Target, ferredoxin: MGKYKLEHDRPNCIGCGACAAVCPEFWEMVEDGKSDIKGAPTRSDHWQEAEFDEKDFEGNKEAADACPVNVIHITNKETGEKVI

Starting binder, a nanobody (VHH): QVQLQESGGGLVQAGGSLRLSCAASGGDLDFKAMAWFRQAPGKAREFAAGISKFGRLIDYEDSVKGRFTISRDNAKNTMYLQMNSLKPEDTAVYYCAAPHFFNFLSRNREEGYDYWGKGTQVTVSS

Structure prediction before any mutation:
Amino acid sequence: MGKYKLEHDRPNCIGCGACAAVCPEFWEMVEDGKSDIKGAPTRSDHWQEAEFDEKDFEGNKEAADACPVNVIHITNKETGEKVI
Amino acid sequence: QVQLQESGGGLVQAGGSLRLSCAASGGDLDFKAMAWFRQAPGKAREFAAGISKFGRLIDYEDSVKGRFTISRDNAKNTMYLQMNSLKPEDTAVYYCAAPHFFNFLSRNREEGYDYWGKGTQVTVSS
Repeated sequence: MGKYKLEHDRPNCIGCGACAAVCPEFWEMVEDGKSDIKGAPTRSDHWQEAEFDEKDFEGNKEAADACPVNVIHITNKETGEKVI
Repeated sequence: QVQLQESGGGLVQAGGSLRLSCAASGGDLDFKAMAWFRQAPGKAREFAAGISKFGRLIDYEDSVKGRFTISRDNAKNTMYLQMNSLKPEDTAVYYCAAPHFFNFLSRNREEGYDYWGKGTQVTVSS
């Protein structure tokens, strides 16, 4: 059960590669030049969603911080806090 | 206002070591990256090493790879540069830098950084 929700506004991703470089455990570049959250289902609005635990916070936070268009979001599910 | 203060510079013989520190104070100190730049006499200021907030992204200029080690202690708001096997060509003023907004594509360039220290002189004699 993941403590954090990870969301990717994939339609607005520009494919800079930062998230895959910083956190390859969760992120990969794919054929259309954008990044995916590995294994994440795609919502009807074309966003992607996954969960992760505290051990993966640093990697995903750095991925979100490195995104030049700020399309990666993290919510603490226990507190409801939008981390980024 | 954010202030960056370098320390640890000095005169050292070739083959020696120095450890530089950069202490950050004032303002919002949650930097997503920090970097060391250096300016040798008569040259432009150039990137030496950079480190992201949690250290998952570390870059070195080619001439310092294997000799310099960058690190940071976020609890102390301090970045370090361990410089081993120093050479006369490492002689420069070393500057600490931090961005207002981290730009991954500019992480190795001066324009990626907004806050700068005043520099610390490192002189390596033969």

The site on the target comprised the helical residues A18, A21, V22, F57, E58, G59, K61, E62, D65 and A66, and the loop residues C16, C23, P24 and E25. Numbering is sequential along each chain and follows no antibody scheme.

In the starting binder's CDR2 loop, S52 and the backbones of F54 and G55 hydrogen-bonded to target E62, while the F54 ring lay against target E58, K61 and E62. Binder R56 formed a salt bridge with target E25, hydrogen-bonded to the backbone of target V22 and rested on target G59 and E62. In CDR3, F102 covered target A66 and F104 covered target A18. K32 in CDR1 touched target D65 and, like binder K53, sat near the positive charge of target K61.

Each step mutated the working design, the best one so far. All structures and outcomes were computational predictions, assessed at the interface, and none was measured.

## Step 1: L57F/F104N

Predicted affinity for the target after L57F/F104N was reduced. Binder L57 had only grazed target E62, while F104 had rested on target A18. The variant could not be placed reliably on the target, and the effects of the two mutations could not be separated here.

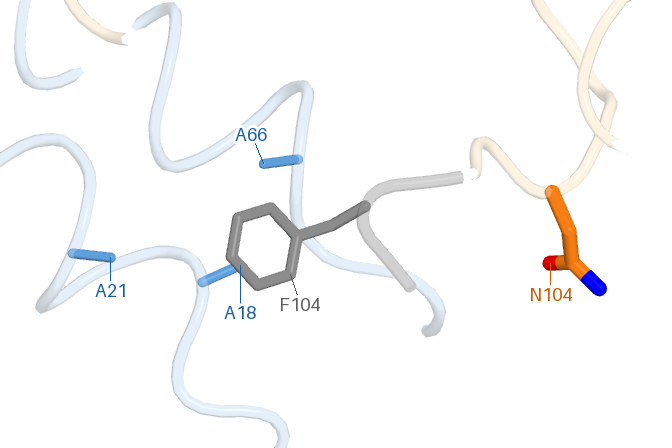
F104N laid onto the earlier pose, with the old side chain gray, the new one orange and target A18, A21 and A66 blue. In every panel, a dashed line is a polar contact in that particular model; the text counts only contacts that most of the models share.

## Step 2: F54P

With F54P introduced, the binder's modelled affinity fell. Binder F54 had used both its ring and its backbone against the target helix carrying E62, and the variant had no dependable pose. Proline lacks an aromatic face and a backbone NH, and it constrains the loop, any of which might explain the loss.

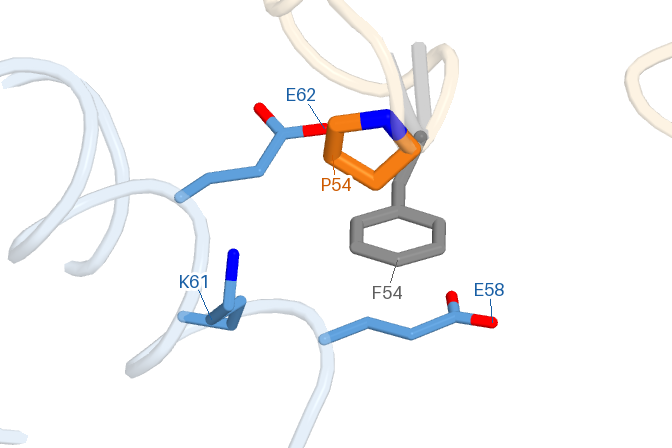
F54P laid onto the earlier pose, beside target E58, K61 and E62.

## Step 3: P99D

The P99D variant was predicted to bind better and became the working design. Neither proline nor aspartate at this CDR3 position made a lasting target contact. Elsewhere, binder F104 spread onto target G17 and A21, and a backbone hydrogen bond to target E62 was gained at binder K53 and lost at G55. The benefit was probably indirect, perhaps because replacing proline let CDR3 settle differently.

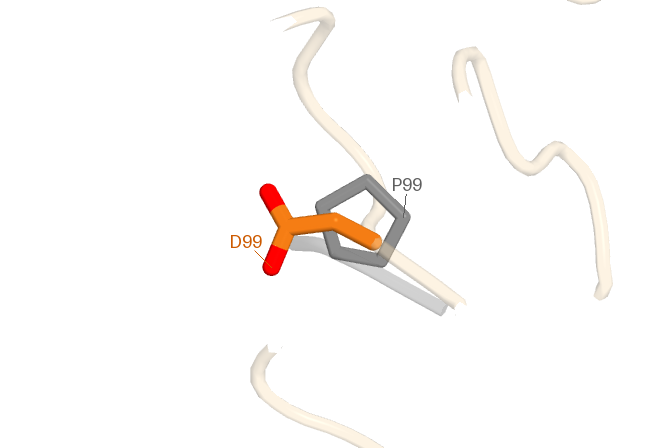
P99D, with no target residue near enough to draw.

## Step 4: F54Y/F104E

When F54Y/F104E was tried, binding dropped sharply in the model. The original rings had covered target E58, K61 and E62, and target G17, A18 and A21, respectively; no trustworthy pose emerged for their replacements. A carboxylate would be costly to bury against alanines, making F104E the likelier cause, though it was not tested alone.

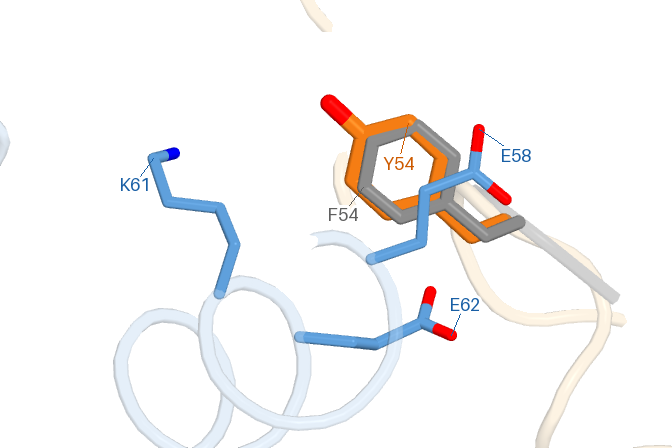
F54Y with target E58, K61 and E62.

## Step 5: K32R

Computed affinity after K32R was essentially unchanged, so the working design kept its lysine. Arginine preserved the packing against target D65 and added a salt bridge to it, and binder G55 regained its backbone bond to target E62. However, the arginine also lay near target K61, where repulsion may have offset these gains.

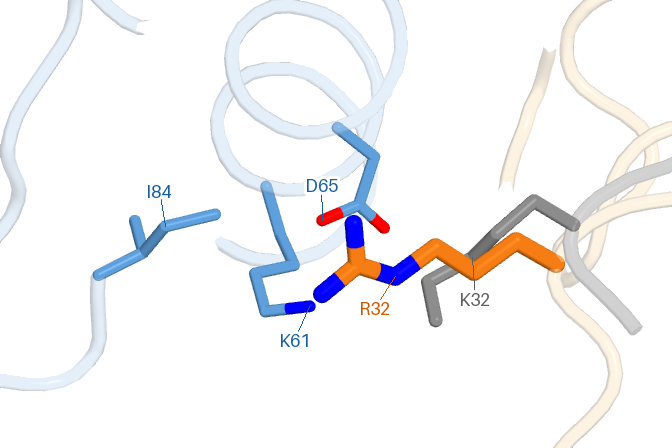
K32R with target K61, D65 and I84.

## Step 6: L57F/F104N

With L57F/F104N introduced into the design carrying P99D, predicted affinity fell steeply. Binder L57 had merely brushed target V22, whereas F104 had covered target G17, A18 and A21. The variant's placement was uncertain, but position 104 evidently had more packing to lose.

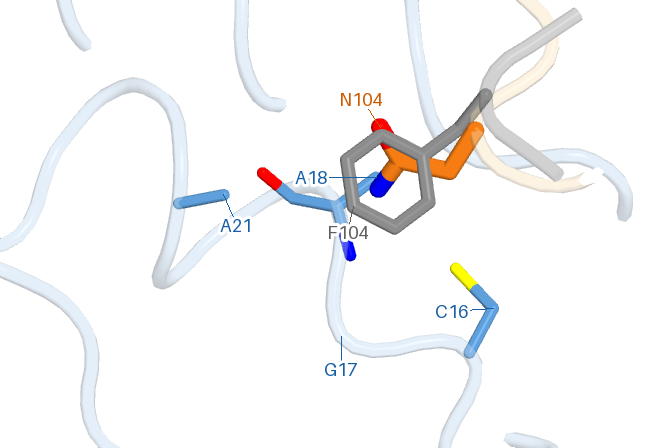
F104N laid onto the earlier pose, beside target C16, G17, A18 and A21.

## Step 7: F104N

The F104N variant was predicted to bind far worse and was dropped. Even without L57F, this mutation left no reliable pose. Target G17, A18 and A21 offered a flat surface of backbone and methyl groups, which a small polar amide would presumably cover less well than a phenyl ring.

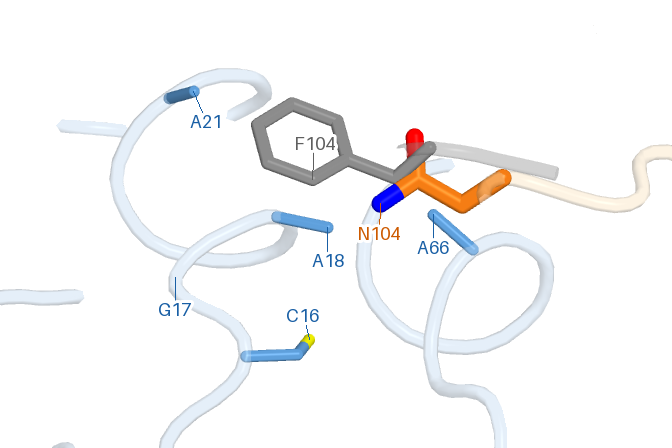
F104N with target C16, G17, A18, A21 and A66.

## Step 8: F102Y

F102Y was tried, and modelled binding dropped. Both rings lay against target A66, so the contacts did not explain the difference. One possibility was that the added hydroxyl lost access to water without finding a partner.

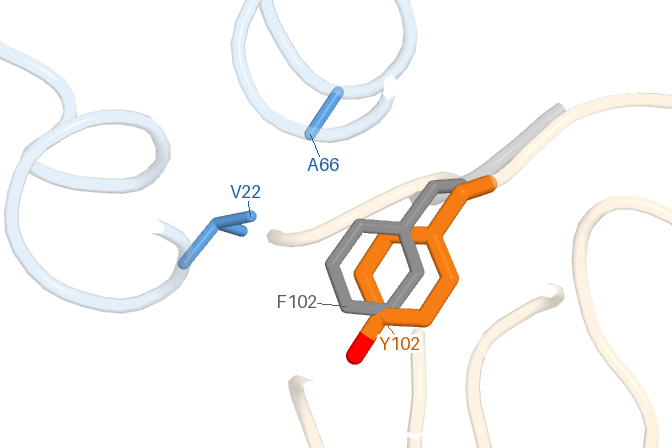
F102Y with target V22 and A66.

## Step 9: F54Y/F101Y

Expected affinity after F54Y/F101Y was about the same, and the pair was not kept. Binder Y54 retained the packing on target E58, K61 and E62 and the backbone bond to E62. Position 101 in CDR3 had no persistent contact before or after, while binder F104 lost touch with target G17. Tyrosine thus seemed tolerable at 54, strengthening the suspicion against F104E in step 4.

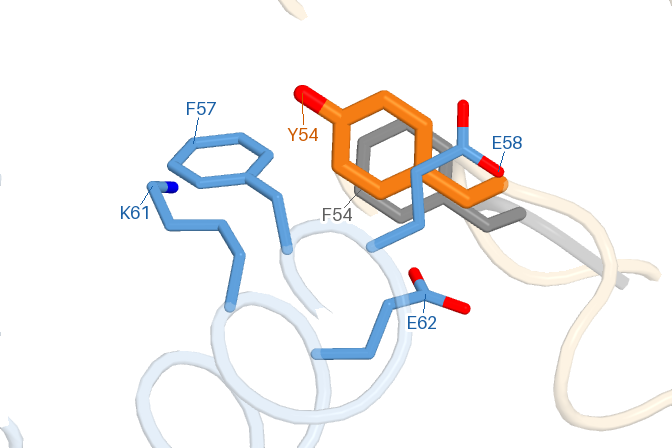
F54Y with target F57, E58, K61 and E62.

## Step 10: S52H

With S52H introduced, computed affinity fell sharply. The binder's serine had hydrogen-bonded to target E62, and the histidine variant could not be positioned with confidence. Histidine can also donate a hydrogen bond, but its ring may have been too large for the space the hydroxyl occupied.

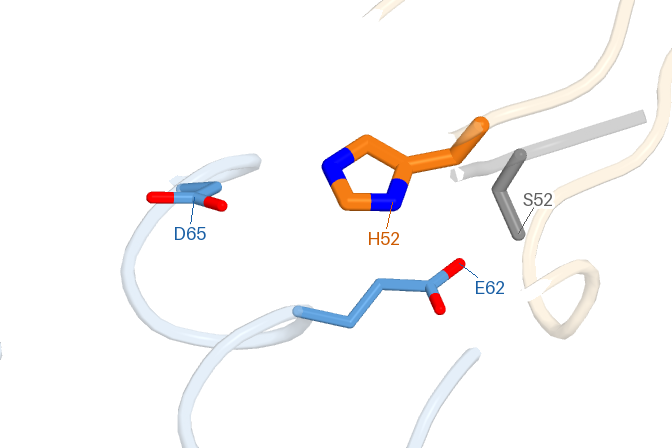
S52H with target E62 and D65.

## Step 11: F101Y

The F101Y variant brought no clear gain or loss in predicted binding and was set aside. Neither ring engaged the target consistently. This also suggested that the two mutations in step 9 had each been roughly neutral.

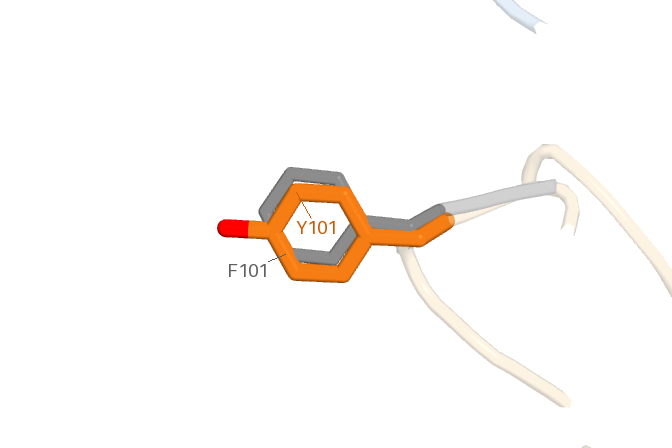
F101Y, with no target residue near enough to draw.

## Step 12: S52E

When S52E was tried, binding dropped steeply in the model, and no convincing pose remained. The mutation replaced a hydrogen-bond donor to target E62 with a longer side chain that would probably repel it. Since histidine had also fared badly, the shared problem was plausibly extra bulk or loss of the serine hydroxyl.

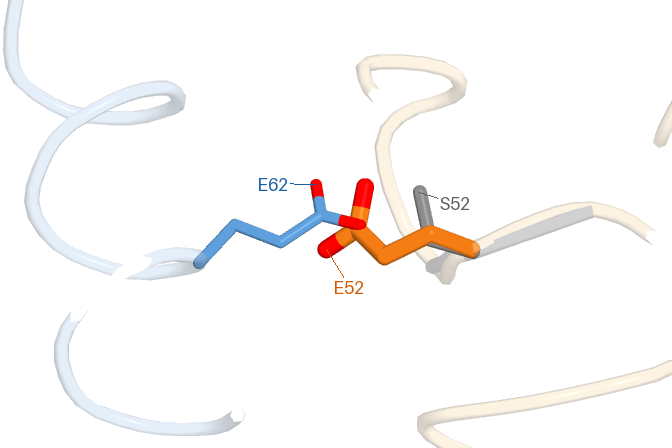
S52E laid onto the earlier pose, beside target E62.

## Step 13: F104H

Predicted affinity after F104H was greatly reduced. Phenylalanine had lain across target G17, A18 and A21, but the histidine variant had no well-defined placement. A flat ring alone was apparently insufficient: histidine is smaller and more polar, and this patch seemed to need a broad hydrophobic face.

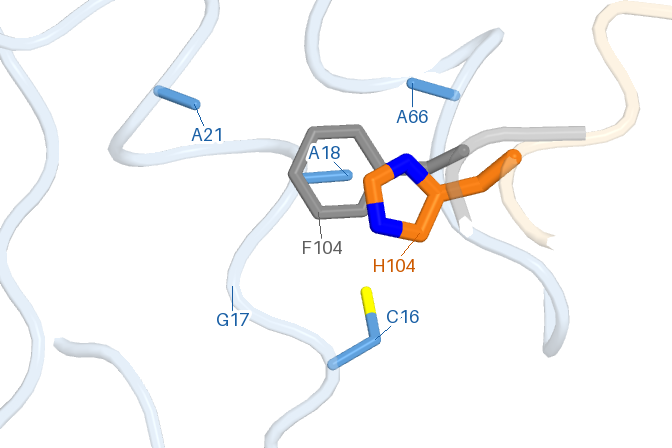
F104H with target C16, G17, A18, A21 and A66.

## Step 14: F54Y/L105F

With F54Y/L105F introduced, modelled affinity rose, and both mutations entered the working design. Binder Y54 kept the contacts of F54. In CDR3, L105 had scarcely reached target C16, whereas F105 packed against target C16 and P68. Binder F102 gained contact with target D65, and F104 exchanged target G17 for A66.

The larger ring at 105 may have extended the hydrophobic surface of CDR3. The apparent neutrality of F54Y earlier supported that reading, but L105F was not tested alone, so the gain belonged to the pair.

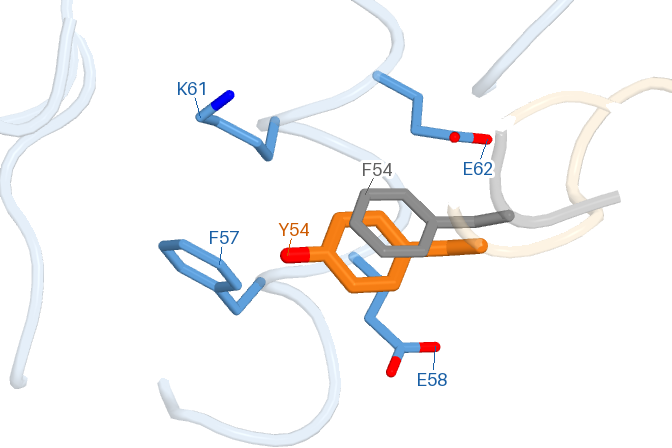
F54Y beside target F57, E58, K61 and E62.

## Step 15: G55K

The G55K variant was predicted to bind better and was carried forward. Lysine, like glycine at this CDR2 position, only skimmed target E62, so no new contact accounted for the gain. A positive charge near this acidic part of the target may have helped through longer-range attraction.

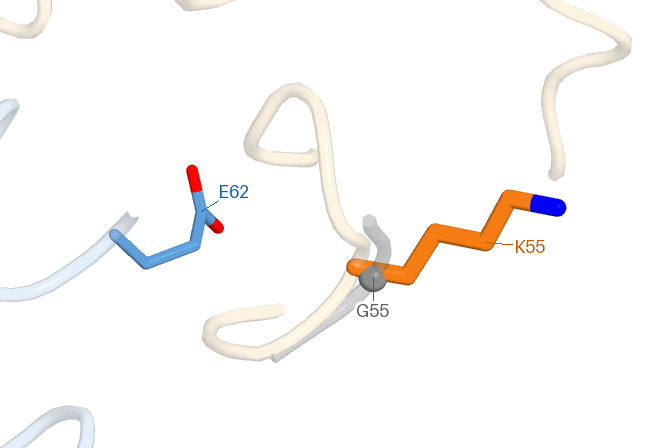
G55K with target E62.

## Step 16: F101Y/F104N

F101Y/F104N was tried, and computed binding dropped sharply. Binder F104 had spanned target A18, A21 and A66, but N104 reached only A18. Binder F102 also lost target D65, while position 101 still made no stable contact. The earlier single mutations pointed to F104N as the cause.

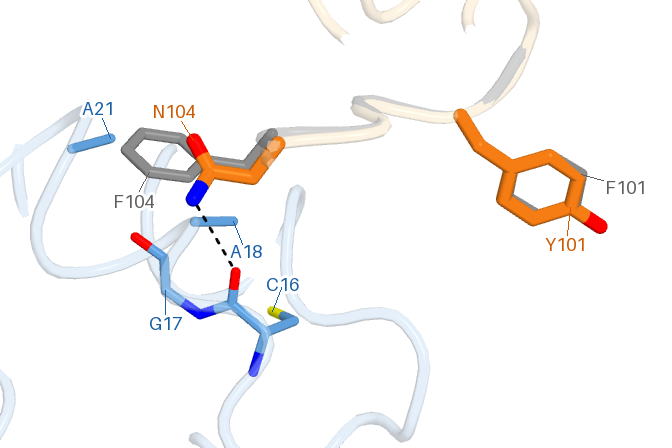
F104N and F101Y, with the old binder laid onto the new pose, beside target C16, G17, A18 and A21.

## Step 17: F104N

Predicted affinity after F104N alone was greatly reduced, and the working design stayed as it was. Asparagine again held only target A18, giving up A21 and A66. The phenyl ring had bridged two target helices, a role that the neighbouring binder F105 apparently could not take over.

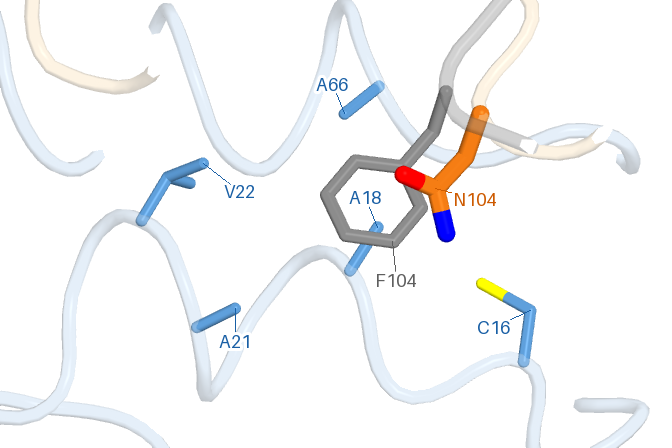
F104N with target C16, A18, A21, V22 and A66.

## The resulting design

The best design came from step 15 and carried F54Y/G55K/P99D/L105F. It was predicted to bind far better than the starting nanobody, although its interface was modelled with only moderate confidence.

Final sequence: QVQLQESGGGLVQAGGSLRLSCAASGGDLDFKAMAWFRQAPGKAREFAAGISKYKRLIDYEDSVKGRFTISRDNAKNTMYLQMNSLKPEDTAVYYCAADHFFNFFSRNREEGYDYWGKGTQVTVSS

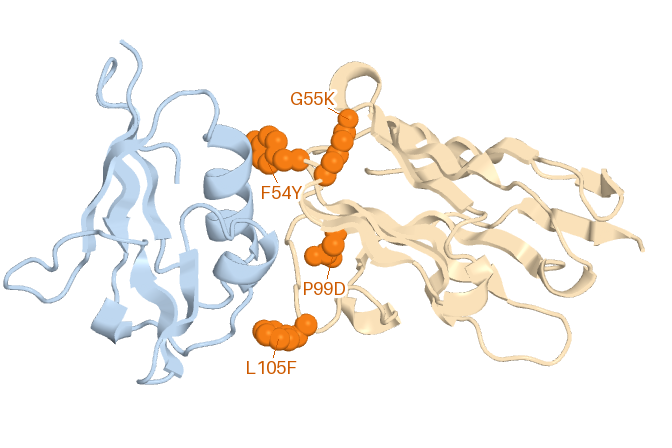
The whole final complex, with the target pale blue, the binder pale orange and the F54Y, G55K, P99D and L105F side chains as orange spheres.

The predictions favored a binder that laid hydrophobic CDR3 rings over the target's small side chains: F104 across target A18, A21 and A66, F102 on target D65 and A66, and F105, which arrived together with Y54, on target C16. Around the acidic residues, the favored design kept a small hydrogen-bond donor, S52, for target E62, a phenylalanine or tyrosine at 54 against target E58, K61 and E62, and R56, which was never varied, paired with target E25. Binder D99 and K55 helped with little or no direct contact, while arginine at 32 and tyrosine at 101 made little difference.

The binder substitutions to avoid, by these predictions, were polar or charged side chains at 104, larger or acidic ones at 52, proline at 54 and an added hydroxyl at 102.